Biochemist: A tryptophan sits among the leucines and isoleucines of a mostly helical site on our target, the putative lipoprotein LppC from Enterobacteriaceae.

The target sequence is: MVPSTFLRSKPARCLPVLLATLIFAGCGTHTQDQSAAFMQGTSQANSSFYLQQMQQSTNDSKTNWQLLAIRALLQEGKKQQAIDLFNQLPANLNSTQAREQSLLAVEVKLAQNDYQAARNLLAKIDPTNLEQPQQARYWQAQIDASQGKPSLTLLRALIAQQPLLSDAKQRQKKY

The starting minibinder is: SFSPEELRILLRLFRQLYRPFREIARKAAAAGGSPADRRERREAEEGMERSREAIADLRELLQ

The two are predicted to dock like this:
Amino acid sequence: MVPSTFLRSKPARCLPVLLATLIFAGCGTHTQDQSAAFMQGTSQANSSFYLQQMQQSTNDSKTNWQLLAIRALLQEGKKQQAIDLFNQLPANLNSTQAREQSLLAVEVKLAQNDYQAARNLLAKIDPTNLEQPQQARYWQAQIDASQGKPSLTLLRALIAQQPLLSDAKQRQKKY
Amino acid sequence: SFSPEELRILLRLFRQLYRPFREIARKAAAAGGSPADRRERREAEEGMERSREAIADLRELLQ
Repeated sequence: MVPSTFLRSKPARCLPVLLATLIFAGCGTHTQDQSAAFMQGTSQANSSFYLQQMQQSTNDSKTNWQLLAIRALLQEGKKQQAIDLFNQLPANLNSTQAREQSLLAVEVKLAQNDYQAARNLLAKIDPTNLEQPQQARYWQAQIDASQGKPSLTLLRALIAQQPLLSDAKQRQKKY
Repeated sequence: SFSPEELRILLRLFRQLYRPFREIARKAAAAGGSPADRRERREAEEGMERSREAIADLRELLQ
């Protein structure tokens, strides 16, 4: 029995920030919240936009835009650009940036088809320390790194995340 | 509460679980009847059911 409980995570406090950033792509000026959008699920803007924001920013904002750009480049299939930009990340990341970096490192190895390296990196990540959108990416990476042969242990750990969905359904009073 | 985008990501993820659970259940059933094989089969079959339930719940939330 896998003891993982995705449900005790209350990522709702982070979701409004991520949603506001996604909506912003079509609206007016934005604050520092846009650079924190890397905790979102699927990026809605392309890598060119994030690279432009990165070059217009400094310090933590620049790094946050850089993290978004790396993810978008991977999603666009621009693997070498993503790898190069990943290797240019500064050494002194804050804890939120470091968690995103660790997840991107896995995704870079998967893009390179280096599944053993991806599995080694995944073993060092505690998914309970990730925000909810990052946890979804973590579990997808675990499945991808299994190369079509996930263990029962992995599958049980992932299905144990189902109670989060039941709680969401109860809060919406839809059952 | 989850965004529609987050719900679609989770739906894709849970859709990927059913067949692996089914394959594990089939192999455990073919391996015979040891207590470990029976437990593995039961757990895999429970995983199949829970995967179906998660998919149904996610589809309802996306409506």

How does the binder meet that tryptophan?

Structural biologist: Its L13 lies against the tryptophan, target W139. The binder's first helix runs along target residues such as L155, L158 and I159, while its second offers acidic side chains to target R156 and K169. All these structures and changes in binding come from computation, with nothing measured.

Biochemist: Every swap is in the binder. Does the G47K mutant hold onto the target as well as the starting design?

Structural biologist: No, it is predicted to hold on less well. G47, in the second helix, only grazes target I159, and with lysine there the complex cannot be placed reliably. A long, charged side chain may not fit beside that hydrophobic residue.

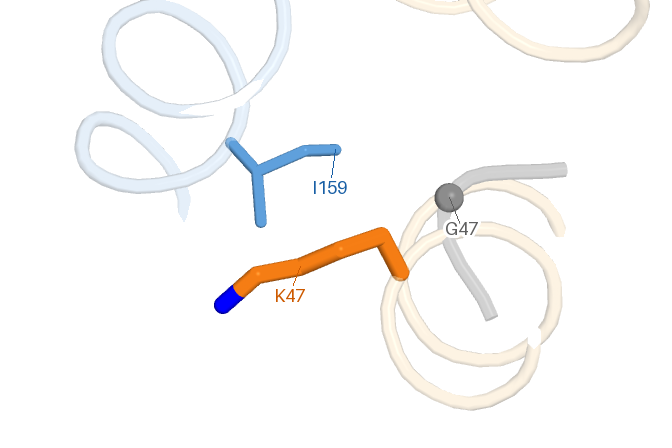
G47K near target I159, with the old side chain gray, the new one orange and target residues blue. The close-ups each come from a single predicted structure, whose polar contacts are dashed; some don't hold up in repeat predictions, and the text doesn't count them.

Biochemist: My colleague thinks F14R binds more poorly than the running best. Is that true?

Structural biologist: Yes, the prediction sides with your colleague. F14, in the first helix, rests against target I159 and L165, whereas arginine leaves the binding arrangement uncertain. Burying a charge between those nonpolar side chains is probably costly.

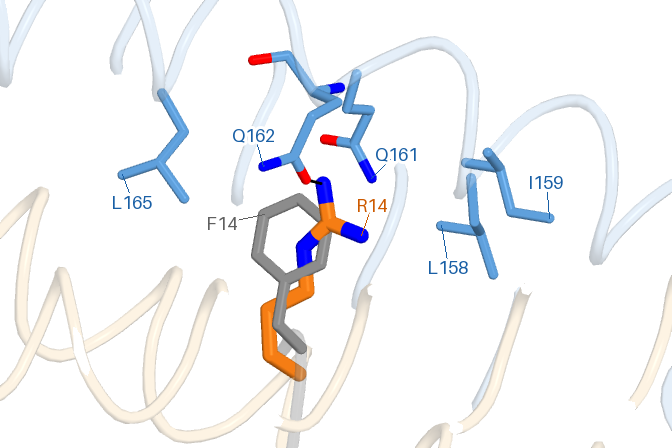
F14R with target L158, I159, Q162 and L165.

Biochemist: Will E6Q let the binder engage the target more strongly?

Structural biologist: Yes, much more strongly in the prediction, so it becomes the running best. Glutamate and glutamine both lie against target P133 from the first helix. Elsewhere, binder L17 reaches target I159, binder F21 and E43 settle against target R156, and binder E40 leaves target L152. These shifts don't clearly explain so large a gain.

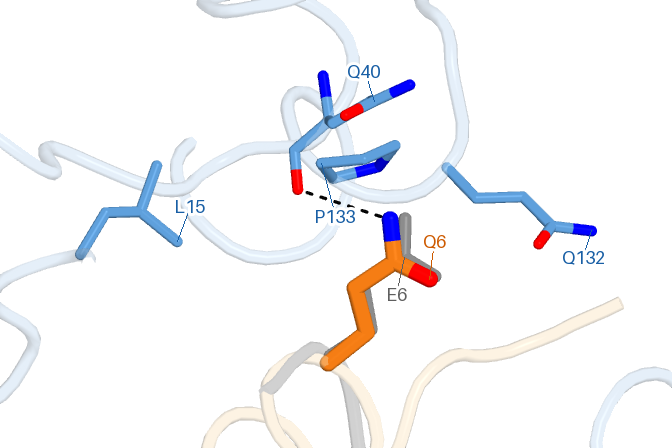
E6Q with target Q132 and P133.

Biochemist: How would you describe the impact of L17H on binding?

Structural biologist: Strongly negative, according to the prediction. L17 nestles against target L158 and I159, and the histidine mutant has no dependable binding geometry. A polar ring seems a poor substitute for leucine in this greasy patch.

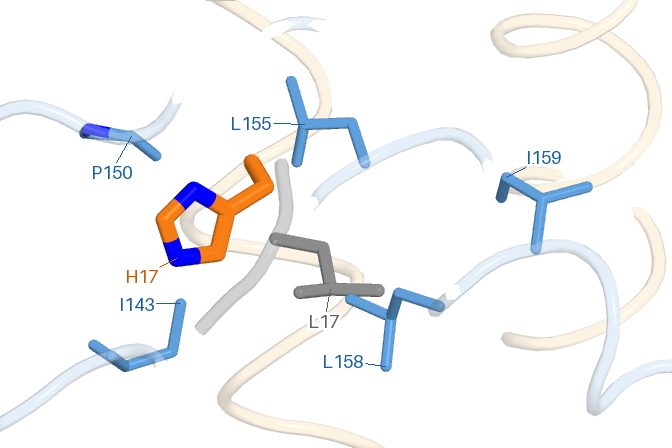
L17H with target L155, L158 and I159.

Biochemist: Would ordering L10R give me a better binder than I have now?

Structural biologist: Yes, a better one is predicted, and R10 joins Q6 in the running best. Leucine at this first-helix position only brushes target L165. Arginine donates a hydrogen bond to the backbone of target Q161, which plausibly makes an underused position productive.

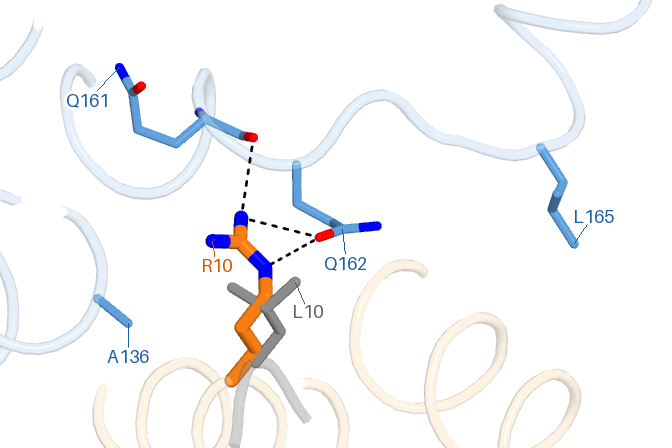
L10R with target A136, Q161 and L165.

Biochemist: Does the S1D mutant hold on as well as the running best?

Structural biologist: Yes, about as well in the model, so we keep serine. At the tip of the binder's opening loop, neither residue makes lasting contact with the target, and the added charge apparently finds no partner.

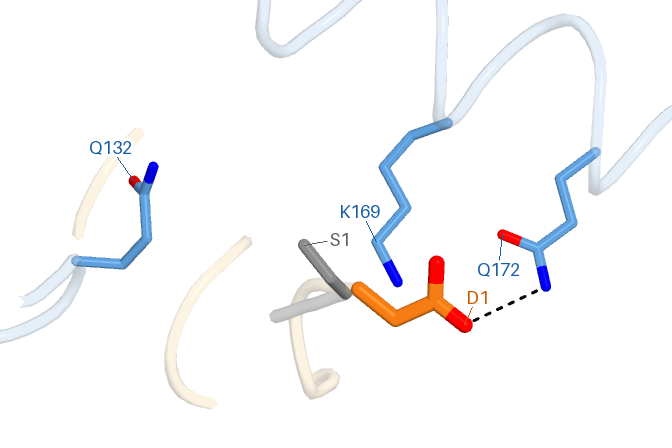
S1D with target Q132, K169 and Q172.

Biochemist: Is my colleague right to suspect that F21A weakens binding?

Structural biologist: Yes, the computed loss is large. From the first helix, F21 spans target L152, L155 and R156, but alanine reaches only L155. Binder P20 also loses that leucine. Binder L17 picks up target I143 and L155, which apparently cannot replace the area the ring covered.

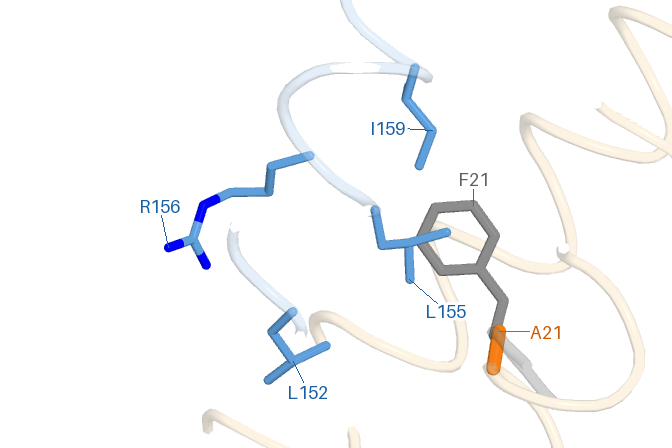
F21A with target L152, L155, R156 and I159.

Biochemist: Will F14N together with Q16N strengthen the interaction?

Structural biologist: No, it is predicted to be far weaker. N14 hydrogen-bonds to target Q162 but gives up the ring's packing against L158, I159 and Q162. N16 preserves glutamine's hydrogen bond to target Q140 yet no longer touches I143, and binder L13 loses target L158. Lost hydrophobic contact is a likely cause, though I cannot divide the blame between the swaps.

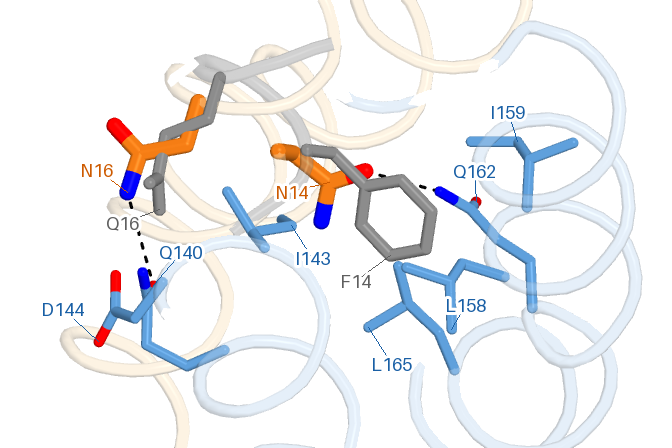
F14N and Q16N with target Q140, I143, L158, I159 and Q162.

Biochemist: What is the impact of combining F2P and F14L?

Structural biologist: Negligible, the prediction suggests, so neither is carried forward. In the opening loop, proline gives up F2's contact with target Q132. L14 still touches target Q162 but falls short of L158 and I159. Those losses don't explain an unchanged result, and either swap could be masking the other's effect.

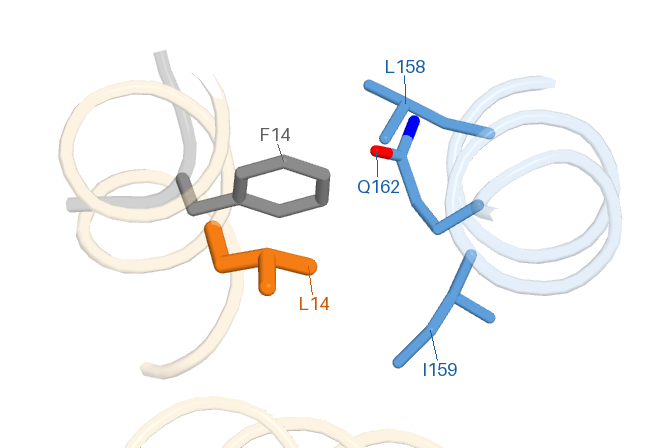
F14L with target L158, I159 and Q162.

Biochemist: Would ordering L13I get me a better binder?

Structural biologist: No, an equivalent one is expected, and the running best stands. Isoleucine retains leucine's contacts with target W139, Q140 and L158 and adds I143, while binder I9 and R10 meet target A136. However, binder Q16 loses its hydrogen bond to target Q140, and binder F21 leaves target L152. The gains and losses may cancel.

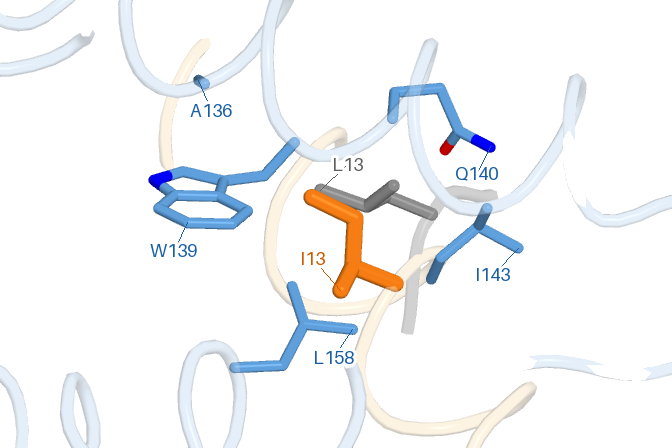
L13I with target A136, W139, Q140, I143 and L158.

Biochemist: With both Q6E and L13I, does the binder hold on as well as before?

Structural biologist: Yes, and the prediction is better still, so both enter the running best, alongside R10. Q6 had been only skimming target P133. The restored glutamate hydrogen-bonds to target Q132 and lies against Q132 and A136. The binder's S1 backbone also bonds to Q132, and its E5 forms a salt bridge with target R71. I13 again adds target I143, with the same losses at binder Q16 and F21.

Since L13I alone was neutral, glutamate seems to make the difference here, perhaps by anchoring the binder's N-terminal end. Glutamine was favored when positions 10 and 13 were both leucine, so the preference appears to depend on the neighbors.

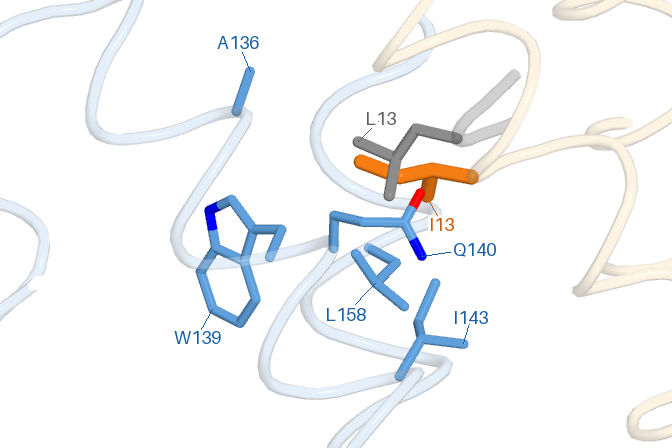
L13I with target W139, Q140, I143 and L158.

Biochemist: My colleague expects E43Q to bind more poorly than the running best. What is your opinion?

Structural biologist: The prediction agrees. Binder E43, in the second helix, forms a salt bridge with target R156, and glutamine keeps the contact without the charge pairing. Binder R50 also loses its hydrogen bond to the backbone of target I159. New contacts, including one from binder D57 to target Q162, apparently don't compensate.

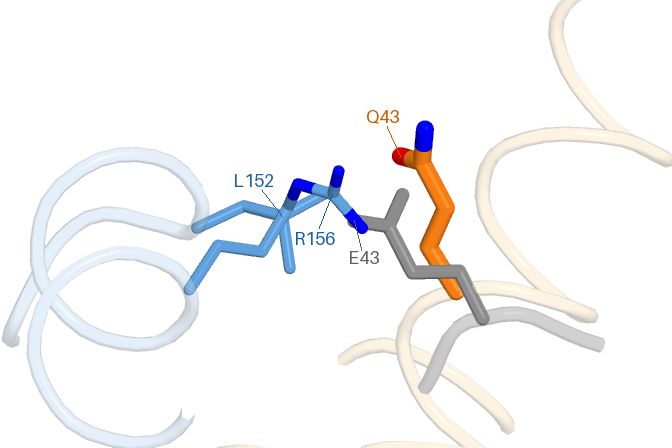
E43Q with target L152 and R156.

Biochemist: Will F2Y with R12E make it engage more strongly?

Structural biologist: No, far less strongly in the model. F2 now lies against target Q132, L165 and A168, whereas tyrosine keeps Q132 and trades the others for L164. In the first helix, R12 rests on target Q140, which glutamate hardly reaches. Binder I13 and F14 both lose target L158 as well. The added hydroxyl, the reversed charge or both could be responsible.

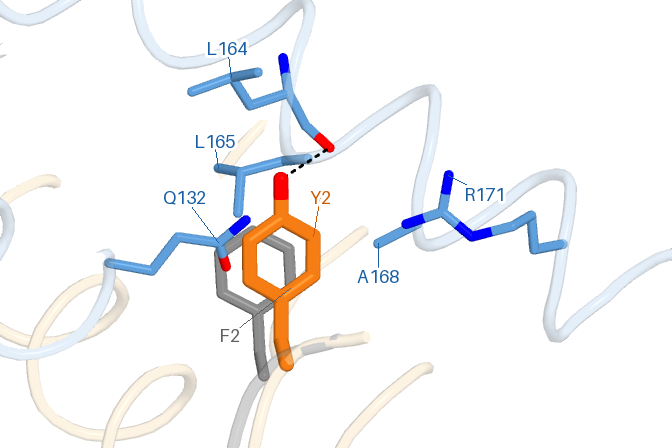
F2Y with target Q132, L164, L165 and A168.

Biochemist: How would you describe the effect of R10V plus D57E?

Structural biologist: Very negative, going by the prediction. Before the swaps, R10 touches target A136 and hydrogen-bonds to Q161, while D57, in the second helix, forms a salt bridge with target K169. Afterwards, there is no trustworthy arrangement to inspect. Valine's side chain cannot hydrogen-bond, and glutamate keeps the charge at a longer reach, but their effects can't be separated.

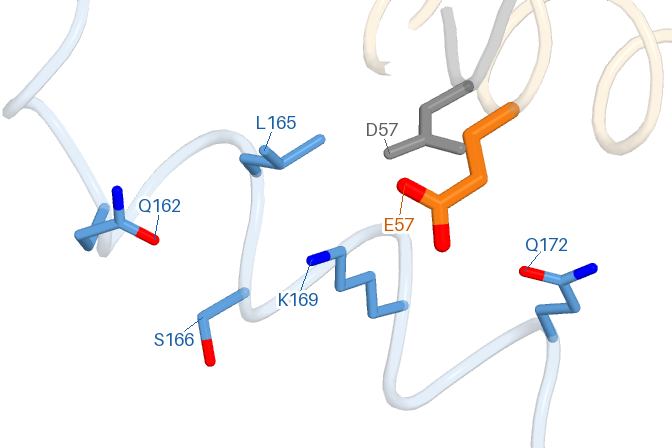
D57E with target Q162, L165 and K169.

Biochemist: Would F14P be a better binder to order?

Structural biologist: No, it is predicted to be much worse. In the running best, F14 covers target L158, I159, Q162 and L165, while proline just grazes Q162. Binder S1 and E6 lose their hydrogen bonds to target Q132, and binder E5 its salt bridge to target R71. Besides removing the ring, proline may distort the helix, since it has no backbone amide hydrogen.

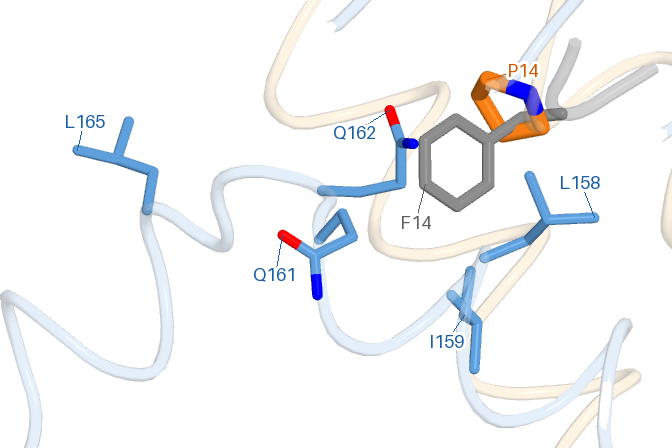
F14P with target L158, I159, Q162 and L165.

Biochemist: Does the mutant with F14L alone hold on as well as the running best?

Structural biologist: No, its predicted hold is far weaker, and F14 stays. Leucine retains only target Q162 from the ring's contacts. Binder F2 also slips off target L165 and A168, and the S1 backbone loses target Q132. This swap was tolerated alongside F2P in an earlier background, so its cost seems to depend on context, perhaps on whether F2 and F14 share target L165.

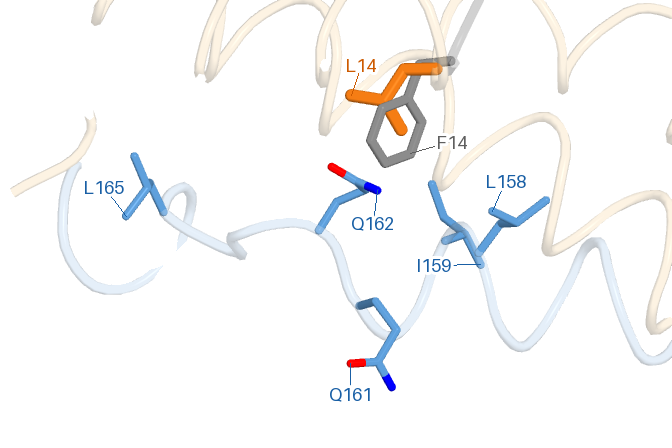
F14L with target L158, I159, Q162 and L165.

Biochemist: Which design comes out best overall?

Structural biologist: The one carrying L10R and L13I, with position 6 back at its original glutamate. It is predicted to bind far better than the start, with a confidently modelled interface.

Its sequence is: SFSPEELRIRLRIFRQLYRPFREIARKAAAAGGSPADRRERREAEEGMERSREAIADLRELLQ

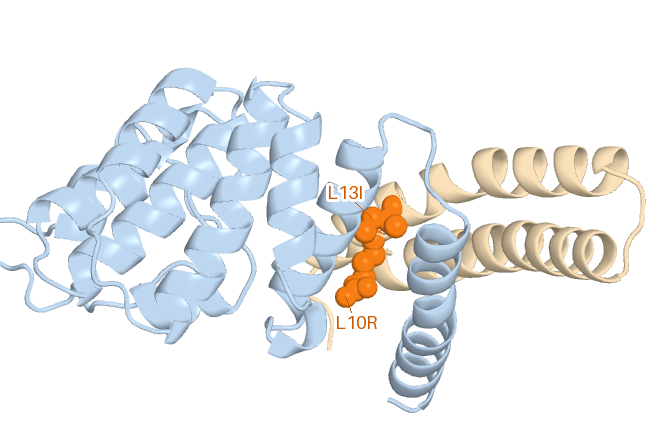
The final complex, with the target pale blue, the binder pale orange and side chains that differ from the start as orange spheres.

Biochemist: So what does this target want from a binder?

Structural biologist: The predictions favor a hydrophobic face on the first helix: phenylalanine at 14 and 21 and leucine at 17, covering target L155, L158, I159 and L165, with isoleucine or leucine at 13 against target W139. Around that face, they favor arginine at 10 to reach target Q161 and an acid at 43 to pair with target R156. With R10 and I13 present, glutamate is preferred at 6, facing target Q132. Binder F2, R12 and D57 are reasonable to keep, although they were changed only in pairs.

The predictions argue against lysine at 47, histidine at 17, alanine at 21 and charge or proline at 14, where even leucine can cost a great deal of predicted binding.